# Designing an antibody against RsfS

The ribosomal silencing factor RsfS from Bacillota poses a problem of mixed chemistry. The site considered here spans loops, strands and helical surface, with aromatic and aliphatic side chains lying among charged ones. A binder has to cover the greasy parts without cutting polar groups off from water and leaving them unpaired.

Target sequence: MENLAKFVKSLDEKHAEDIVVLDMQNHSPIYDYMIITTAKNDRLAQGIIRELKDLEGTTDLTLKHIEGAHHAEWVLADFGTIVVHVFTPETRLEYNLEKLWADVPRVNIEGMLV

Starting antibody Fv: VH: QVQLQESGPGLVKPSETLSLTCTVSGFSVSSHGLHWVRQAPGKGLEWLGVINTKGKTFYNTPFTSRLTISVDTSKNQFSLKLSSVTAADTAVYYCARQEGTYFDHWGQGTLVTVSS VL: EIVLTQSPDFQSVTPKEKVTITCRASQSIFEKLHWYQQKPDQSPKLLIKHASTLESGIPSRFSGSGSGTDFTLTINSLEAEDAATYYCQQYFTHPATFGQGTKLEIK

Here is the predicted structure of the unmutated complex.
């Protein structure tokens, strides 16, 4: 939970939009939380990716790998127990991870943003 | 050097419990997700379940009522118990180590035959 | 659950030929599709991870491609020791699943 709040705060401060957090703990043996968010354009996506890399210094999580960074239409940043998906708006609609995981509980992130 | 090795009885009678142990070396059982996969003779690979680094288990749907996976950290082992076996449970049983979403290391497998 | 469908089920091949095996996922799994080789009486061996990344120690004649739902394993210039059964696998979503396998035999 402390690590999750740091991720959500960092994404919000970097202008990631429509942040959704899925509680994966009873649905995946791999991830505790999946964060899905939107970057309006490639420059914002790159800024978000750079900020996520800096979270290694403020959490006890290590960045394992990043997928998709070349085109920035979608980027997956894998921190082991937390995974972050950053999409452009059209690509988020196309892949629709929220529908794939429709039965997974969402985390209320309002308290993490205050 | 990472190694996994299955052990247990090669013959089990119908309706009894199949029990296997995987002994690992080169890493701690608590550092990776640990899986059981089986393969009936002449057939494909069938995933059974996993115990993750937090000790939580996830089972494939057909096995949820019969399968137990557990870990013994002091012996660096994890185990499988499959209850109420039938001939359909005859297979080679593999243990495997998870890295990310793939299995980077496998045991050599052990054949378990369910027969009267 | 995500169904992985391989094609073909079986192929008889000549050494030095190019061989292509496909795997189709019933839903998008990004690049989280992995390939294994299983030789007779052996355990599976990881060949390719994340659709296209070759595992250390695997010969460069093996390659993989694809993302989303359609994936391909390619063997450029097949060698006799490549006679085996090949499986694709995912654990993007619970439960983990394997394709049904593709058996390659040498003519």
């Amino acid at each position: 939970m402390e690590n999750l709040a740091k991720f959500v705060k960092s994404l919000d401060e970097k202008h990631a939009e429509d942040i959704v957090v899925l509680d994966m703990q009873n649905h995946s043996p791999i991830y505790d939380y999946m964060i899905i968010t939107t970057a309006k354009n490639d420059r914002l996506a790159q800024g978000i990716i750079r900020e996520l890399k800096d979270l290694e210094g403020t959490t006890d999580l290590t960045l394992k790998h990043i997928e998709g960074a070349h085109h920035a239409e979608w980027v997956l940043a894998d921190f082991g127990t937390i995974v972050v998906h950053v999409f452009t708006p059209e690509t988020r609609l196309e892949y629709n991870l929220e529908k794939l995981w429709a039965d997974v509980p969402r985390v209320n992130i309002e308290g993490m943003l205050v | 050097q990472v190694q996994l090795q299955e052990s247990g009885p090669g013959l089990v009678k119908p309706s009894e419990t199949l029990s296997l142990t995987c002994t690992v070396s080169g890493f701690s059982v608590s550092s990776h997700g640990l899986h059981w996969v089986r393969q009936a003779p002449g057939k494909g690979l069938e995933w059974l379940g996993v115990i993750n680094t937090k000790g939580k288990t996830f089972y494939n749907t057909p096995f949820t009522s019969r399968l137990t996976i557990s870990v013994d950290t002091s012996k660096n082992q994890f185990s499988l118990k499959l209850s109420s076996v039938t001939a359909a449970d005859t297979a080679v049983y593999y243990c495997a180590r998870q890295e990310g979403t793939y299995f980077d290391h496998w045991g050599q497998g052990t054949l378990v035959t369910v027969s009267s | 659950e995500i169904v992985l469908t391989q094609s073909p089920d079986f192929q008889s091949v000549t050494p030095k030929e190019k061989v292509t095996i496909t795997c189709r996922a019933s839903q998008s799994i990004f690049e989280k599709l992995h390939w294994y080789q299983q030789k007779p009486d052996q355990s599976p061996k990881l060949l390719i991870k994340h659709a296209s990344t070759l595992e250390s120690g695997i010969p460069s004649r093996f390659s993989g491609s694809g993302s989303g739902t359609d994936f391909t394993l390619t063997i450029n210039s097949l060698e006799a020791e490549d006679a085996a059964t090949y499986y694709c696998q995912q654990y993007f979503t619970h439960p983990a699943t394997f394709g049904q396998g593709t058996k390659l035999e040498i003519k």

All structures and outcomes here are computed with a structural model, so they are plausible predictions that no experiment has checked. Residues are numbered sequentially along each chain, not by an antibody scheme. Each trial is compared with the working design, the best one up to that point.

## Light-chain K32R and Y91R

What happens when arginine replaces both light-chain K32 and Y91? Affinity is expected to fall sharply, and the starting design stays.

Light-chain K32 forms a salt bridge with target E67 and rests against L76, while light-chain Y91 covers target P29 and I30. The variant cannot be placed reliably, so its contacts are unknown. Putting a charge beside nonpolar loop residues is one plausible cost.

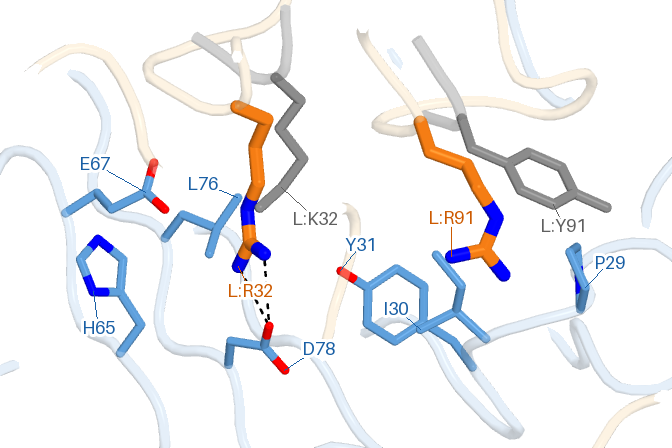
Light-chain K32R and Y91R near target P29, I30, E67 and L76, with old side chains gray, new ones orange and target residues blue. Dashes in these pictures mark polar contacts in a single prediction; the discussion ignores those that don't recur across predictions.

## Heavy-chain V50I with light-chain F30V and F92D

How does heavy-chain V50I fare alongside light-chain F30V and F92D? The combination is expected to reduce affinity greatly and is dropped.

Light-chain F30 lies against a largely hydrophobic target patch of W74, H85, F87, Y95 and L97. Light-chain F92 meets target L100 and W101, and heavy-chain V50 meets target P29. No dependable complex emerges, perhaps because a small valine and a charged aspartate cannot stand in for the rings.

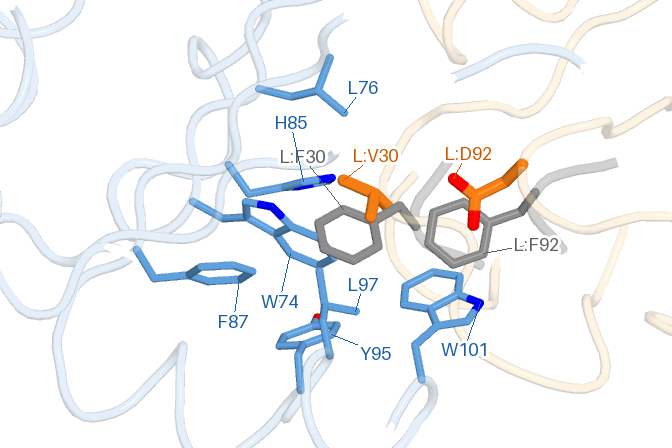
Light-chain F30V and F92D beside target W74, F87, Y95 and W101.

## Heavy-chain N52R and Q98T

What do heavy-chain N52R and Q98T do together? They are expected to reduce affinity, so neither is kept.

Heavy-chain N52 sits against target P29, whereas heavy-chain Q98 only grazes target I30. A long arginine may crowd this loop, although the variant's position is too uncertain to tell.

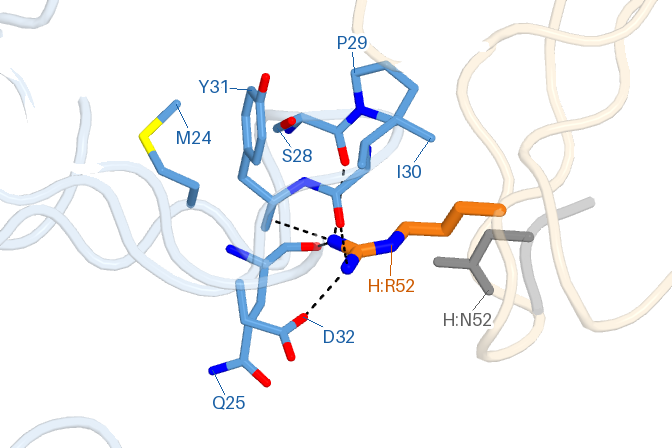
Heavy-chain N52R by target S28, P29, I30 and D32.

## Heavy-chain V50W and G100F with light-chain H94S

What follows from heavy-chain V50W and G100F plus light-chain H94S? A large loss of affinity is expected, and the working design stands.

All three sites face one target loop: heavy-chain V50 contacts its P29, while heavy-chain G100 and light-chain H94 brush its I30 and H27, respectively. The new aromatic rings may lack room, but there is no trustworthy structure to confirm this.

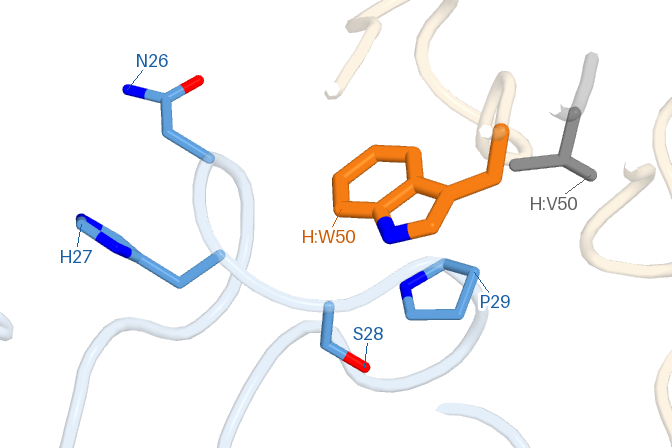
Heavy-chain V50W with target N26, H27, S28 and P29.

## Heavy-chain K54H with light-chain K32M

How does the design respond to heavy-chain K54H and light-chain K32M? These substitutions are expected to reduce affinity severely and are discarded.

Heavy-chain K54 pairs with target D32, and light-chain K32 with target E67. Methionine is neutral and histidine mostly so, which makes lost salt bridges a likely explanation, though the variant has no reliable placement.

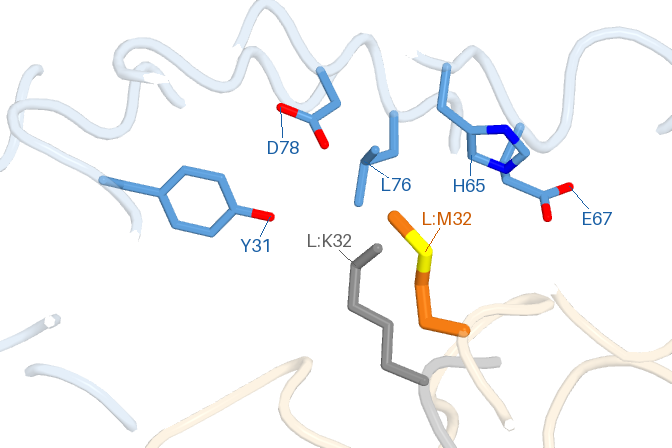
Light-chain K32M near target E67, L76 and D78.

## Heavy-chain E99D with light-chain Y91L

What comes of pairing heavy-chain E99D with light-chain Y91L? The pair is expected to enhance affinity greatly, and both enter the working design.

Light-chain L91 keeps the tyrosine's contact with target I30 but loses P29, as does heavy-chain N52. Neither acid at heavy-chain position 99 touches the target steadily. Leucine may fit the nonpolar loop more comfortably, yet the contacts do not explain so large a gain, and neither substitution can be credited alone.

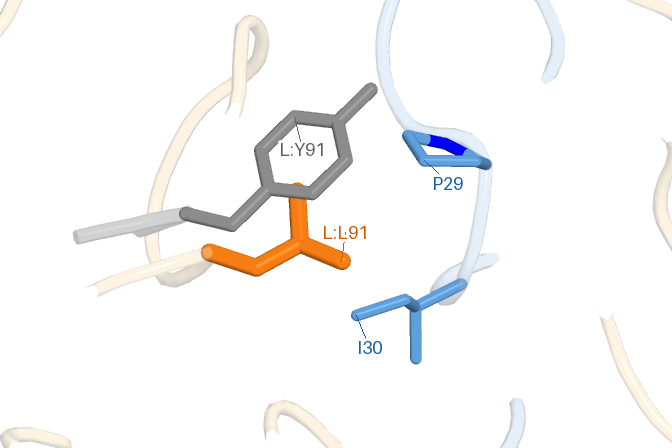
Light-chain Y91L beside target P29 and I30.

## Heavy-chain T101S with light-chain F30H

Where do heavy-chain T101S and light-chain F30H lead? They are expected to enhance affinity and are carried forward.

Light-chain H30 gives up target H85, F87, Y95 and L97 but stays against W74 and L76. It also rests on target E67 and hydrogen-bonds to that residue and to the W74 backbone, which may repay the lost nonpolar contact. Light-chain F92 now reaches target W74 too, while heavy-chain S101 only skims the target I30 that threonine covered.

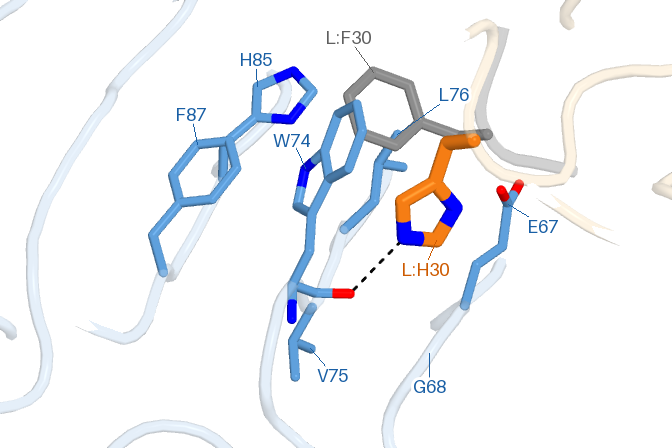
Light-chain F30H among target E67, W74, L76 and F87.

## Heavy-chain F58Y with light-chain H30L

What is the effect of heavy-chain F58Y with light-chain H30L? Expected affinity drops steeply, so both are set aside.

Heavy-chain F58 lies along target N26 through P29, where an added hydroxyl would need room. Leucine, meanwhile, cannot make the side-chain hydrogen bonds of light-chain H30. Either could matter, and the model settles on no arrangement that would distinguish them.

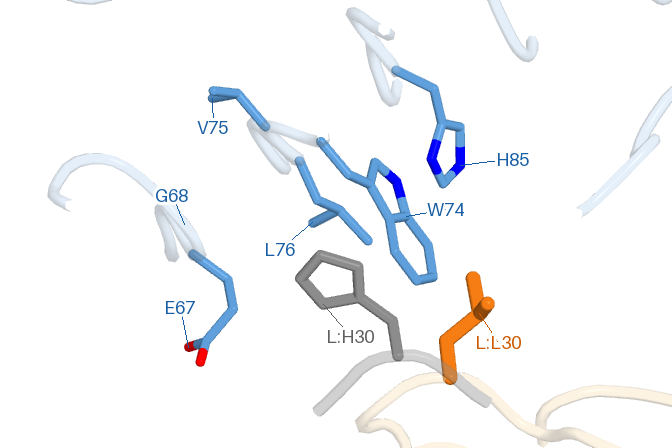
Light-chain H30L near target E67, W74 and L76.

## Heavy-chain G100Q with light-chain H30F and F92Y

How do heavy-chain G100Q and light-chain H30F and F92Y perform? Together they are expected to enhance affinity, and all three join the working design.

Light-chain F30 trades histidine's hydrogen bonds for the broad hydrophobic patch again. Light-chain Y92 leaves target W74 for M34 and W101 and hydrogen-bonds to H85. Heavy-chain Q100 reaches target K64, where glycine merely grazed I30.

Elsewhere, heavy-chain N52 and light-chain E31 gain hydrogen bonds to the target backbone at P29 and G68, respectively. Light-chain Q27 meets target L100, and light-chain T93 releases target W101. The benefit may be shared among these changes.

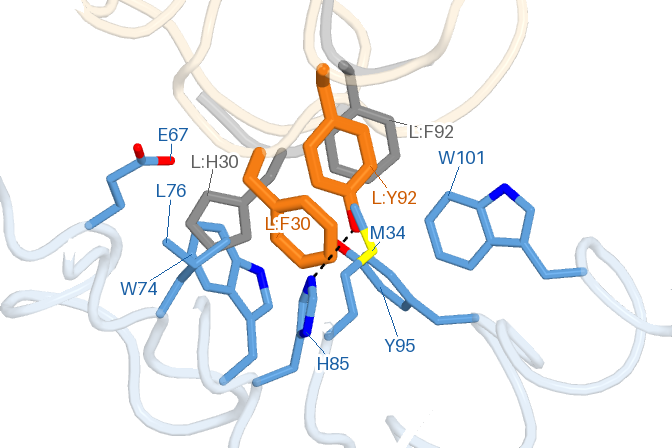
Light-chain H30F and F92Y with target M34, W74, H85 and W101.

## Heavy-chain K56R with light-chain L91P and Y92G

What results from heavy-chain K56R with light-chain L91P and Y92G? This set is expected to reduce affinity greatly and is not adopted.

Heavy-chain K56 hydrogen-bonds to target N26 and the Q25 backbone, and light-chain L91 by now covers both target P29 and I30. The variant's contacts are unresolved. Glycine removes the ring and hydroxyl of light-chain Y92, and placing it beside proline could reshape CDR-L3.

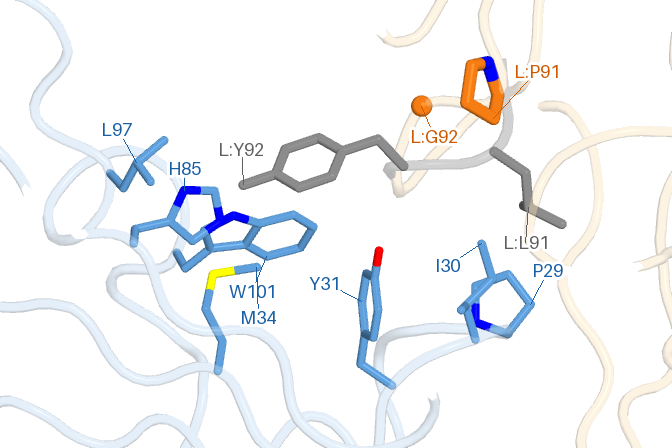
Light-chain L91P and Y92G near target P29, I30, M34 and W101.

## Heavy-chain F58M with light-chain L91V and Y92F

What about heavy-chain F58M combined with light-chain L91V and Y92F? Much lower affinity is expected, leaving the working design unchanged.

Heavy-chain M58 keeps target N26 and S28 but loses H27 and P29, and light-chain V91 holds target P29 without I30. Light-chain F92 retains target M34 and W101 and adds Y31, but loses the H85 hydrogen bond while its backbone bonds to target S28. Neighbouring contacts shift too: heavy-chain W47 meets target P29, and heavy-chain N52 loses its bond there. The new contacts apparently fail to offset the losses.

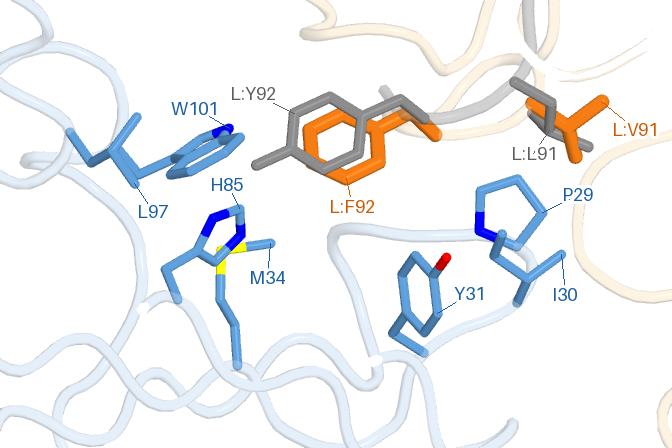
Light-chain L91V and Y92F beside target P29, I30, Y31 and H85.

## Light-chain H50R and H94Y

How do light-chain H50R and H94Y affect the design? They are expected to reduce affinity sharply, and neither is retained.

Light-chain R50 touches target H65 as histidine did, and light-chain Y94 settles against target P29, previously only brushed. However, heavy-chain V50 and N52 lose their hold on target P29, and heavy-chain F58 loses target H27. Tyrosine may be displacing the loop from CDR-H2, despite gains such as a hydrogen bond from heavy-chain Q98 to the target P29 backbone.

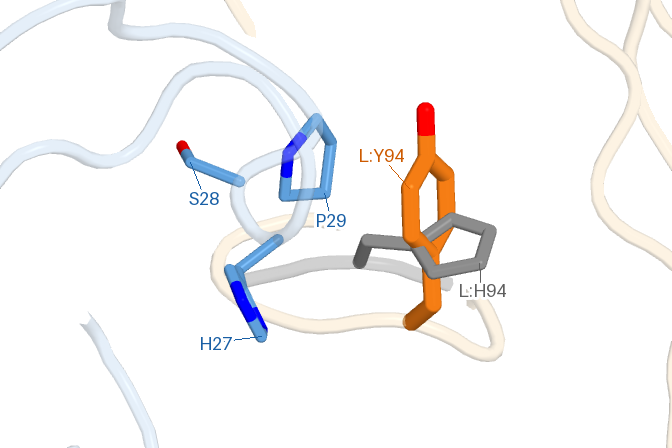
Light-chain H94Y by target H27, S28 and P29.

## Heavy-chain K54L with light-chain L91I

What changes with heavy-chain K54L and light-chain L91I? A large reduction in affinity is expected, so the pair is dropped.

Leucine cannot preserve the salt bridge from heavy-chain K54 to target D32. Isoleucine branches nearer the backbone than light-chain L91 and may fit target P29 and I30 differently. Without a credible complex, both explanations remain inferences.

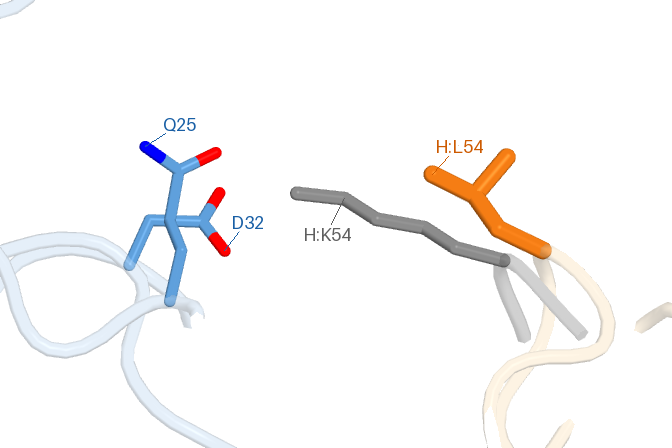
Heavy-chain K54L, laid onto the working design's pose, near target Q25 and D32.

## Heavy-chain Q98T with light-chain Y92F

How does heavy-chain Q98T fare with light-chain Y92F? The variant is expected to have reduced affinity and is passed over.

Light-chain F92 loses target M34 and the H85 hydrogen bond, and scarcely reaches W101. Heavy-chain T98 loses glutamine's faint touch on target I30. Among other shifts, heavy-chain Q100 bonds to target D78, while light-chain F30 leaves target L76. The tyrosine hydroxyl may help position the light chain, though this trial does not isolate it.

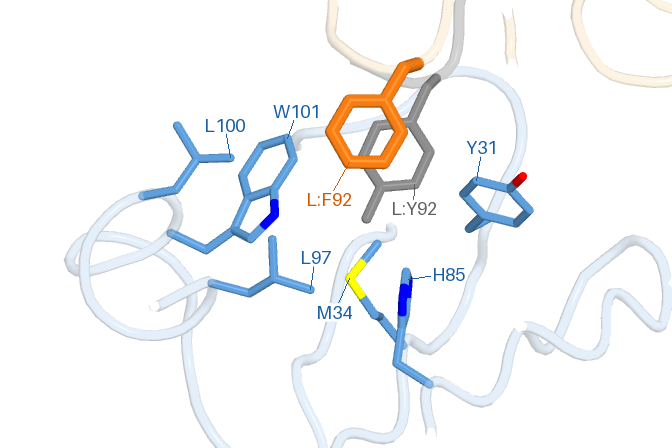
Light-chain Y92F with target M34, H85 and W101.

## Heavy-chain S101K with light-chain F30S

What do heavy-chain S101K and light-chain F30S bring? They are expected to reduce affinity greatly and are left out.

Serine is probably too small and polar to cover the patch beneath light-chain F30. Lysine adds bulk and charge where heavy-chain S101 lightly touches target I30 and Y31. How the variant would sit remains uncertain.

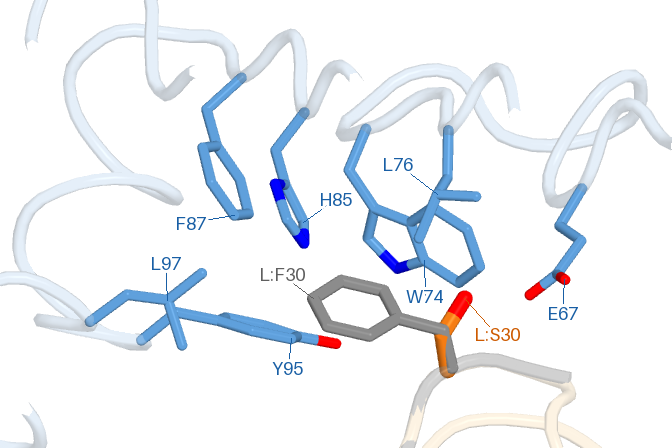
Light-chain F30S, laid onto the working design's pose, among target W74, F87, Y95 and L97.

## The resulting design

The best design overall carries heavy-chain E99D, G100Q and T101S with light-chain Y91L and F92Y. Together they are expected to enhance affinity greatly over the start.

Final sequence: VH: QVQLQESGPGLVKPSETLSLTCTVSGFSVSSHGLHWVRQAPGKGLEWLGVINTKGKTFYNTPFTSRLTISVDTSKNQFSLKLSSVTAADTAVYYCARQDQSYFDHWGQGTLVTVSS VL: EIVLTQSPDFQSVTPKEKVTITCRASQSIFEKLHWYQQKPDQSPKLLIKHASTLESGIPSRFSGSGSGTDFTLTINSLEAEDAATYYCQQLYTHPATFGQGTKLEIK

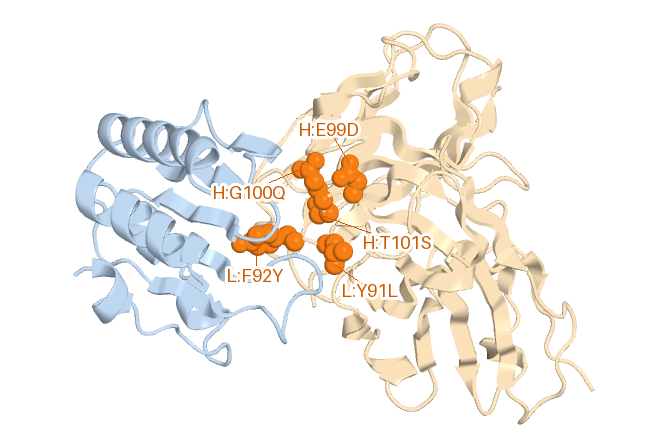
The whole final complex, with the target pale blue, the binder pale orange and side chains that differ from the start as orange spheres.

## What RsfS wants from a binder

The predictions favor a ring at light-chain position 30: phenylalanine to cover the patch around target W74, or histidine to hydrogen-bond at its edge. At light-chain position 92 they favor tyrosine, which joins contact with target M34 and W101 to a hydrogen bond with H85.

The target loop around P29 and I30 appears best served by light-chain L91 and heavy-chain V50, N52, K56 and F58. Lysines at heavy-chain position 54 and light-chain position 32 supply positive charge, the former for target D32 and the latter for target E67 and D78.

The predictions disfavor neutralizing those lysines, removing the rings at light-chain positions 30 and 92, or adding bulk around target P29. Every trial changes several residues, so these preferences are inferred from combinations and remain untested singly.